# Designing a Minibinder for Diphthamide Biosynthesis Protein 3

Our target is diphthamide biosynthesis protein 3, a small eukaryotic protein that helps build the diphthamide modification on elongation factor 2.

Here is its sequence: MSSYDEVDLEDMEWNAELGAFTYQCPCGDLFQISPEELRAGEEIGHCPSCSLVITVVYEPEDLKTLIPEGF

The site is largely acidic, with aspartates and glutamates beside a less polar patch that includes tyrosines and a proline. Against it we rank a series of variants of an 84-residue helical minibinder.

We start from this binder: NLLRKILKIMKSKDKKLIIRQIKIAIQQSINRFERLIQRDLRALQHGSPGSHEAHIRRFRIRMRRERIERIRRLFRRVVRKALA

This is the structural model for those sequences.
Amino acid sequence: MSSYDEVDLEDMEWNAELGAFTYQCPCGDLFQISPEELRAGEEIGHCPSCSLVITVVYEPEDLKTLIPEGF
Amino acid sequence: NLLRKILKIMKSKDKKLIIRQIKIAIQQSINRFERLIQRDLRALQHGSPGSHEAHIRRFRIRMRRERIERIRRLFRRVVRKALA
């Protein structure tokens, strides 16, 4: 399965209610990836409403700067 | 990675070097998005105009154009701050 897009983590929007980084999906929902997934080395963000995925591009140091305190 | 590059450059005390290097990093990021937009535009020329694939490509083009505009606004804010 190829990804819909490759998205830098810095281009994703933090959503505190979801506890996840989000990015607009063409289906109308949001691709999501959580800090837990990122710390585990996951690079695939999923849309909960459709089968599209994104490849999330990041470096380990990005997690220290982009993840809000407490998550 | 653009934000990380800008933050690293901002550690320098040389304002002239800061502006020059930030301009280069921003242009490299814009050039990447422009190449991806052109790839989708070329694919649209050869595909079915009403297809689901065509919808996805047009949506992605719009998103990348909006990202380029946000990057240009970021550059203007950074240059204004560095010159102050």

The binder's N-terminal end meets target E10, E59, E61 and D62. Its third helix lies across target Y4 and the stretch from Y23 to P26, with arginines reaching target D5 and D11.

Every structure and outcome here is a model's prediction, and none is measured. Each mutant is made from the best design so far, the incumbent, and compared with it.

## The third helix and the N-terminus

When introduced into this binder, F59→Y is predicted to impair binding. Binder F59, in the third helix, rests against target Q24, C25 and P26, whereas the mutant cannot be placed reliably on the target. Tyrosine adds only a hydroxyl, so we may infer that this spot lacks either room or a partner for it. We keep phenylalanine.

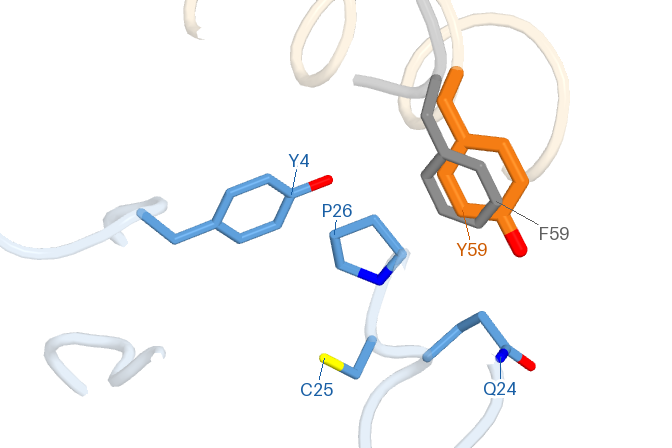
Binder F59→Y near target Y4, Q24, C25 and P26, with the old side chain gray, the new one orange and the target's residues blue. Only one of the repeated predictions is pictured each time, with dashes for its possible hydrogen bonds; the text counts only contacts that most of the models share.

If L2→I and L3→A are applied together, binding is expected to go down. Both leucines open the binder's first helix and hydrogen-bond to target E10 through their backbone. The mutant's placement is uncertain, and this pair alone cannot tell us which mutation is responsible. Both leucines stay.

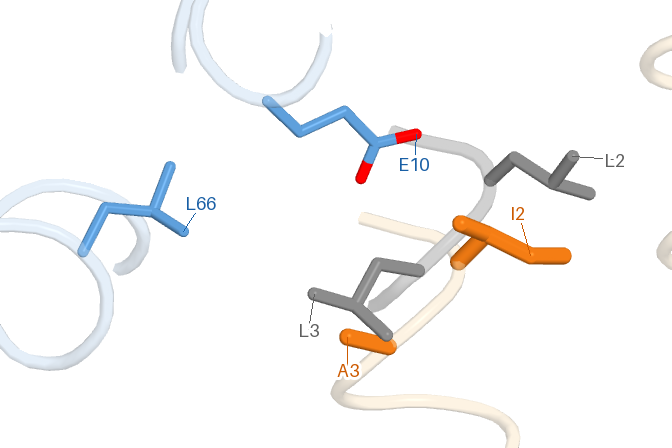
Binder L2→I and L3→A, with target E10 and L66.

Under R60→V, the modelled interface becomes weaker. Binder R60, in the third helix, lies along target Y4 and D5 and hydrogen-bonds to the Y4 backbone. With valine, no dependable arrangement emerges. Its short side chain cannot donate a hydrogen bond, which plausibly explains the loss.

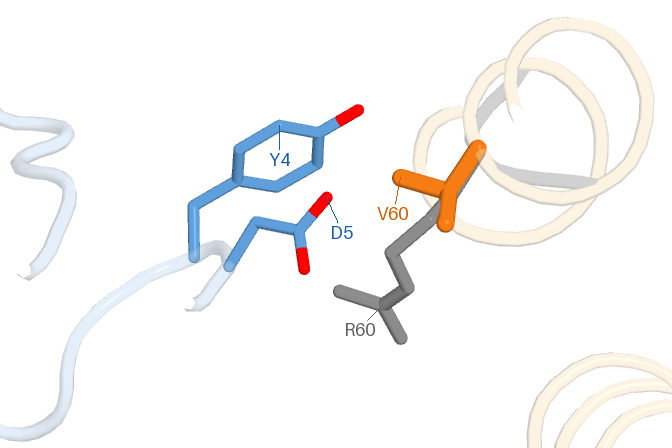
Binder R60→V, laid onto the earlier design's pose, beside target Y4 and D5.

The binder with L3→A alone is a weaker predicted hit than the incumbent, with no clear position on the target. Alanine still has the backbone group that bonds to target E10, so the leucine side chain seems to matter too, perhaps by steadying the start of the helix. The starting design remains our incumbent.

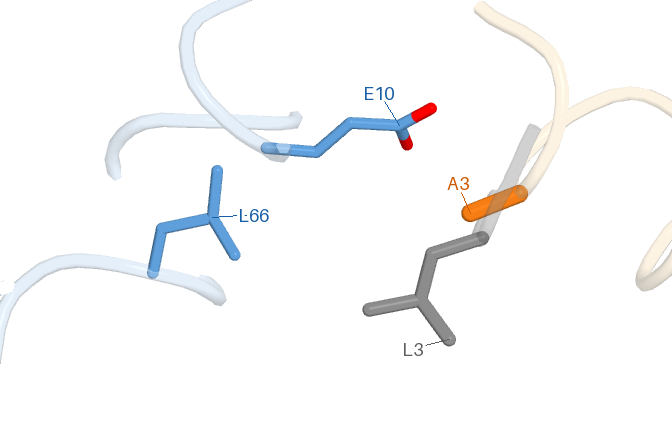
Binder L3→A, with target E10 and L66.

The computed outcome of N1→S for engagement of the target is an improvement. Binder N1, just ahead of the first helix, bonds to target E10 through its backbone, while serine bonds to E10 through its side chain. A small hydroxyl is a good donor to a carboxylate and may fit this end better. This mutant becomes the incumbent.

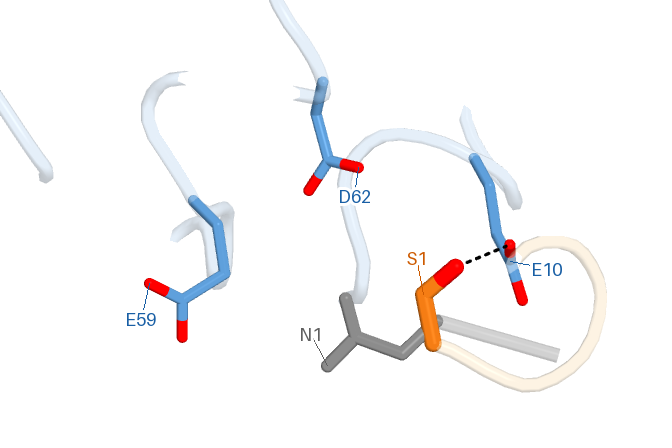
Binder N1→S among target E10, E59 and D62.

The outcome of L2→Q is a large loss of predicted binding. Glutamine could in principle keep leucine's backbone bond to target E10, yet the complex no longer takes a definite shape. That contact does not explain the loss, though a nonpolar side chain may help organize this end of the binder.

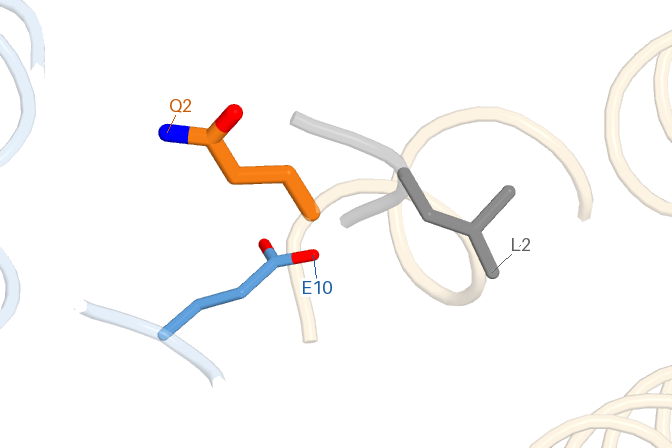
Binder L2→Q, laid onto the earlier design's pose, near target E10.

When introduced into the incumbent, F59→M sharply impairs predicted binding. Phenylalanine's fit against target Q24, C25 and P26 gives way to an unresolved interface. Methionine is nonpolar but flexible. Taken with the tyrosine result, this suggests that the patch prefers a flat, rigid ring without a polar tip.

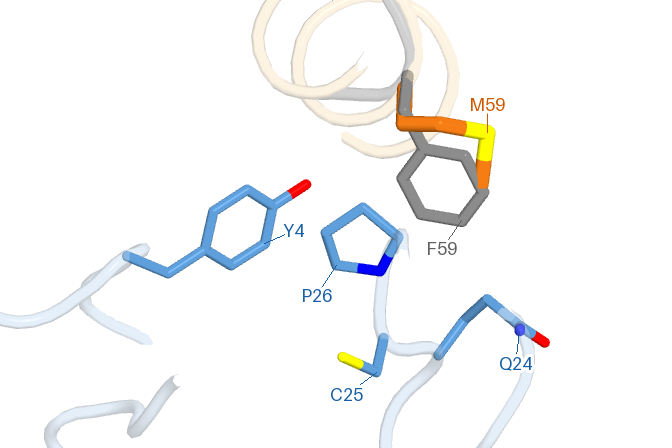
Binder F59→M beside target Y4, Q24, C25 and P26.

If R60→S is applied, computed binding goes down steeply, and the binder finds no convincing seat. Serine can hydrogen-bond, but it is probably too short both to lie along target Y4 and D5 and to reach the Y4 backbone as arginine does.

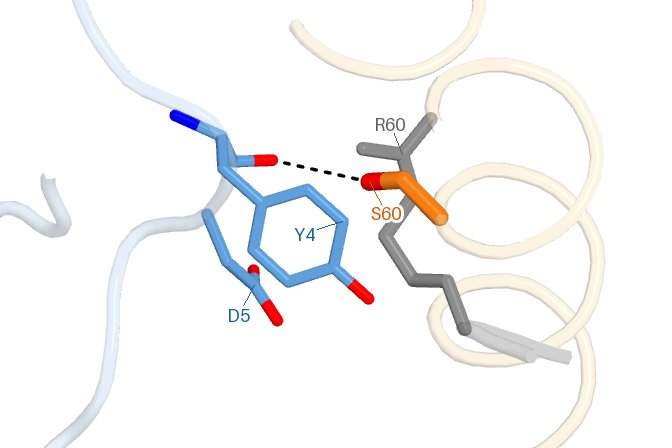
Binder R60→S next to target Y4 and D5.

Under S1→K, the predicted interface becomes much weaker. You might expect lysine to suit such acidic surroundings, but the mutation removes the hydroxyl that bonds to target E10, and the mutant's docking is unreliable. Size and geometry apparently matter more here than charge. Our incumbent still carries only N1→S.

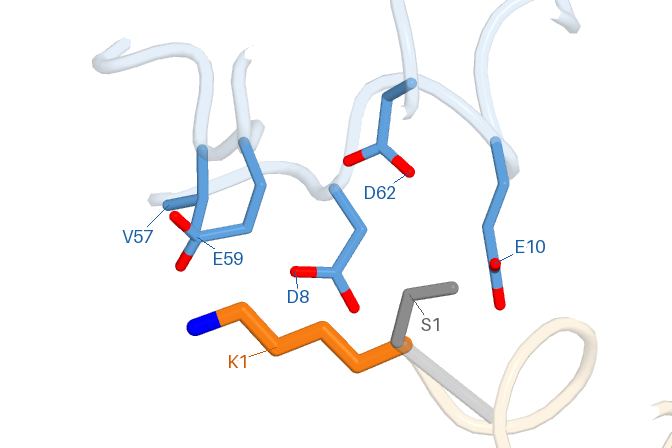
Binder S1→K among target D8, E10, V57, E59 and D62.

## Around target Y4 and P26

The binder with I56→L is a stronger predicted hit than the incumbent. In the third helix, I56 touches target Y4 and P26. Leucine keeps both, reaches target L52, and adds a hydrogen bond from its own backbone to Y4. Moving the side chain's branch one carbon outward seems to let the helix settle more snugly. We carry L56 forward.

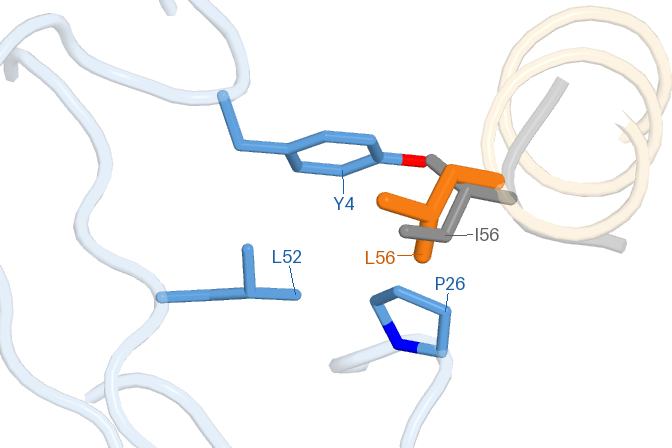
Binder I56→L with target Y4, P26 and L52.

## The target's acidic surfaces

For engagement of the target, the modelled outcome of R4→K is a loss. Binder R4, in the first helix, leans against target E59 and forms a salt bridge with D62. Lysine pairs with target E61 and D62, and binder S1 gains packing against target E10, but the E59 contact disappears. Arginine's broad, flat end may offer something that charge alone cannot, and R4 stays.

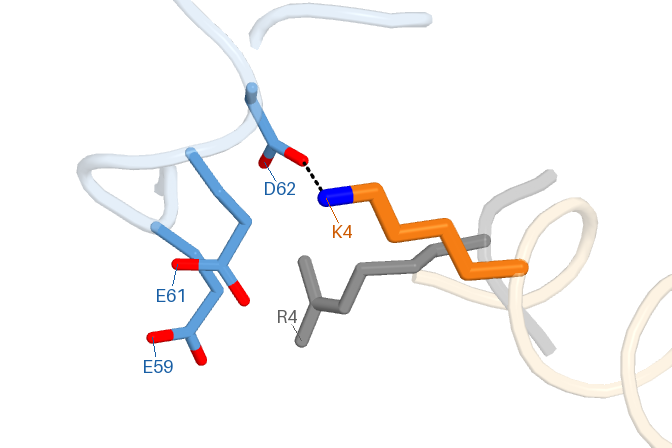
Binder R4→K facing target E59, E61 and D62.

The expected outcome of R67→Y is a large loss of binding. Binder R67, in the third helix, forms salt bridges with target E10 and D11 and presses against D11. The tyrosine mutant has no trustworthy bound arrangement, likely because a neutral ring cannot replace a positive charge among these carboxylates.

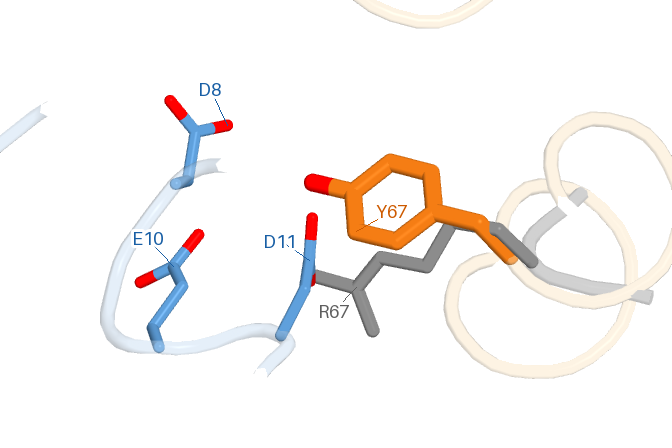
Binder R67→Y, laid onto the earlier design's pose, with target D8, E10 and D11.

When introduced together, S29→T and F33→L have essentially no effect on predicted binding. Both sit in the binder's second helix. Position 29 makes no lasting target contact before or after, and F33 only grazes target D11, which leucine does not hold. Little seems to be at stake, and neither mutation is kept.

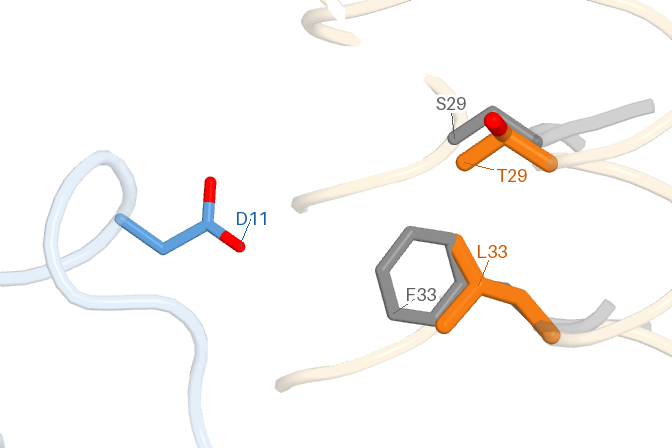
Binder S29→T and F33→L, with target D11.

If I71→R is applied, predicted binding goes up markedly. Binder I71, in the third helix, has no persistent partner on the target, while arginine forms salt bridges with target D8 and D11. A long, positive side chain reaching these acids is the likely reason for the gain.

The surrounding contacts shift as well. Binder R32 moves its salt bridge from target D8 to E6, binder R67 gives up target E10 and bonds to the E6 backbone, and binder S1 gains a hydrogen bond to target D62. This is our new incumbent.

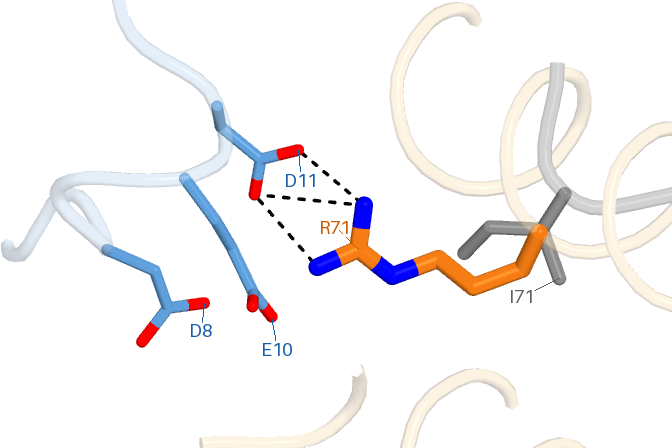
Binder I71→R near target D8, E10 and D11.

## The third helix and the scaffold around it

Under R60→I, the computed interface becomes weaker. Isoleucine still lies against target Y4 and D5, but this position's hydrogen bonding with Y4 is gone, as is a bond from binder H55 to the backbone of target P26. Packing alone appears insufficient, so we keep arginine.

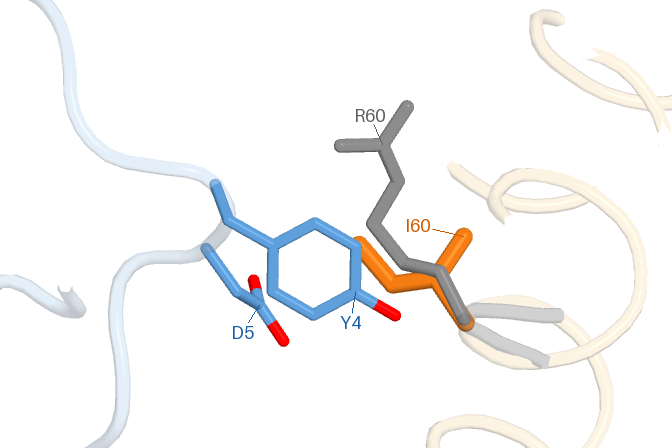
Binder R60→I alongside target Y4 and D5.

The binder with G47→L is predicted to be a hit comparable to the incumbent. This position sits in a binder loop, where neither residue engages the target steadily, so the added bulk presumably has nothing to grip. Glycine stays.

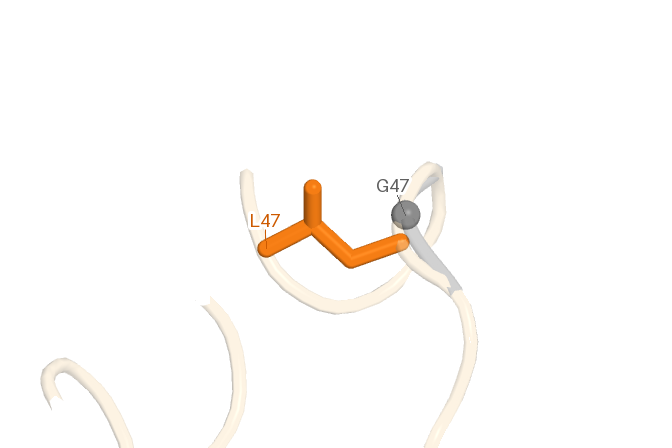
Binder G47→L, with no target residue close enough to draw.

The predicted outcome of F59→I for engagement of the target is a loss. Where phenylalanine spans target Q24, C25 and P26, isoleucine reaches only P26, and binder H55 loses its bond to that proline's backbone. A compact, branched side chain seems unable to cover what the ring covers, and F59 remains.

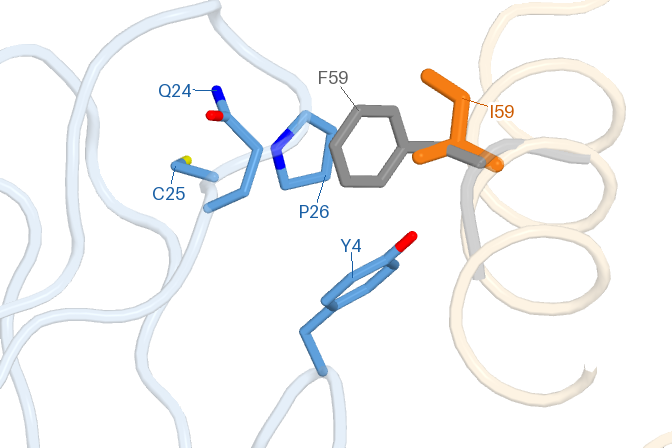
Binder F59→I near target Y4, Q24, C25 and P26.

The outcome of I22→A with K81→R is a gain in predicted binding. These positions lie in the binder's second and third helices respectively, and neither holds a target contact before or after. The contacts do not explain the gain, and we cannot credit either mutation alone. Both pass into the incumbent.

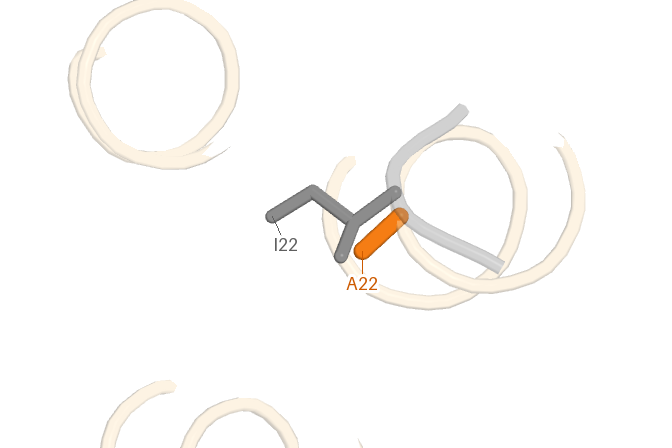
Binder I22→A, with no target residue close enough to draw.

When introduced into this binder, R60→Y severely impairs modelled binding. Tyrosine keeps contact with target D5 but loses arginine's packing and hydrogen bonding with target Y4. The bonds from binder H55 to target P26 and from binder L56 to target Y4 also vanish, suggesting that the bulky ring unsettles this stretch of helix. The incumbent stands.

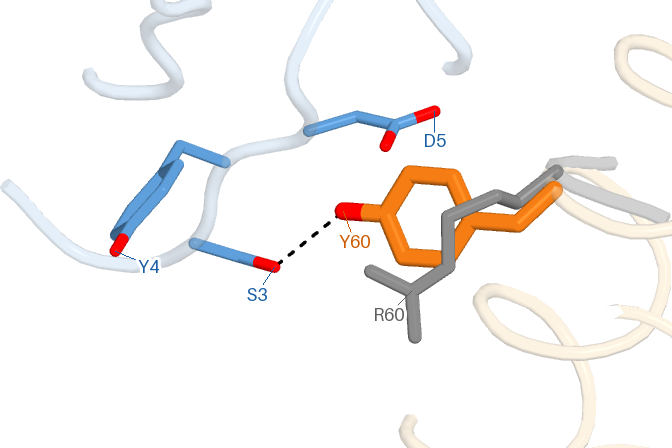
Binder R60→Y beside target S3, Y4 and D5.

## The whole interface

The best design overall carries N1→S, I22→A, I56→L, I71→R and K81→R. It is predicted to bind far better than the start, and its interface is modelled with confidence.

Here is that design: SLLRKILKIMKSKDKKLIIRQAKIAIQQSINRFERLIQRDLRALQHGSPGSHEAHLRRFRIRMRRERIERRRRLFRRVVRRALA

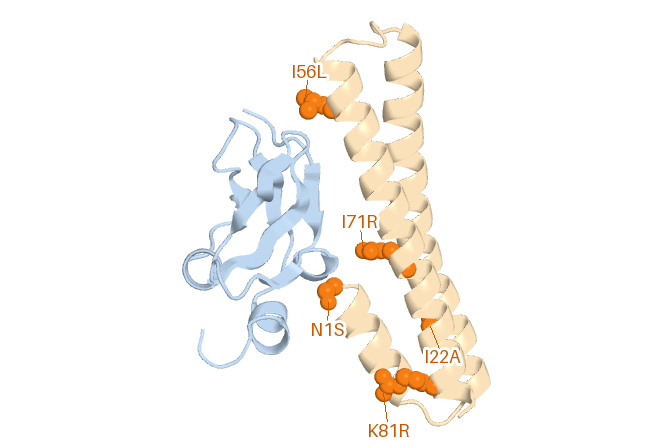
The whole final complex, with the target pale blue, the binder pale orange and the side chains that differ from the start as orange spheres.

So what does this target want from a binder? The predictions favor a third helix that fits closely over the less polar patch. That means leucine at binder position 56 against target Y4, P26 and L52, phenylalanine at 59 across target Q24 to P26, and arginine at 60 to combine packing with hydrogen bonding at target Y4. Binder H55 and M63 also touch this patch, though neither is varied here.

Farther along that helix, the predictions favor long, positive side chains, with binder R67 and R71 meeting target D8 and D11. Binder R32, R64 and R70 add untested salt bridges to target E6, D5 and D11, respectively. At the binder's N-terminus, the preference is for a small hydrogen-bonding serine at 1, leucines at 2 and 3, and arginine at 4.

The predictions argue against replacing the binder's plain ring at 59, exchanging its arginines at 60 or 67 for neutral residues, and assuming that any positive charge will do, since lysine fares worse at both 1 and 4. Even on this acidic target, charge appears to help only when the side chain also has suitable reach and shape.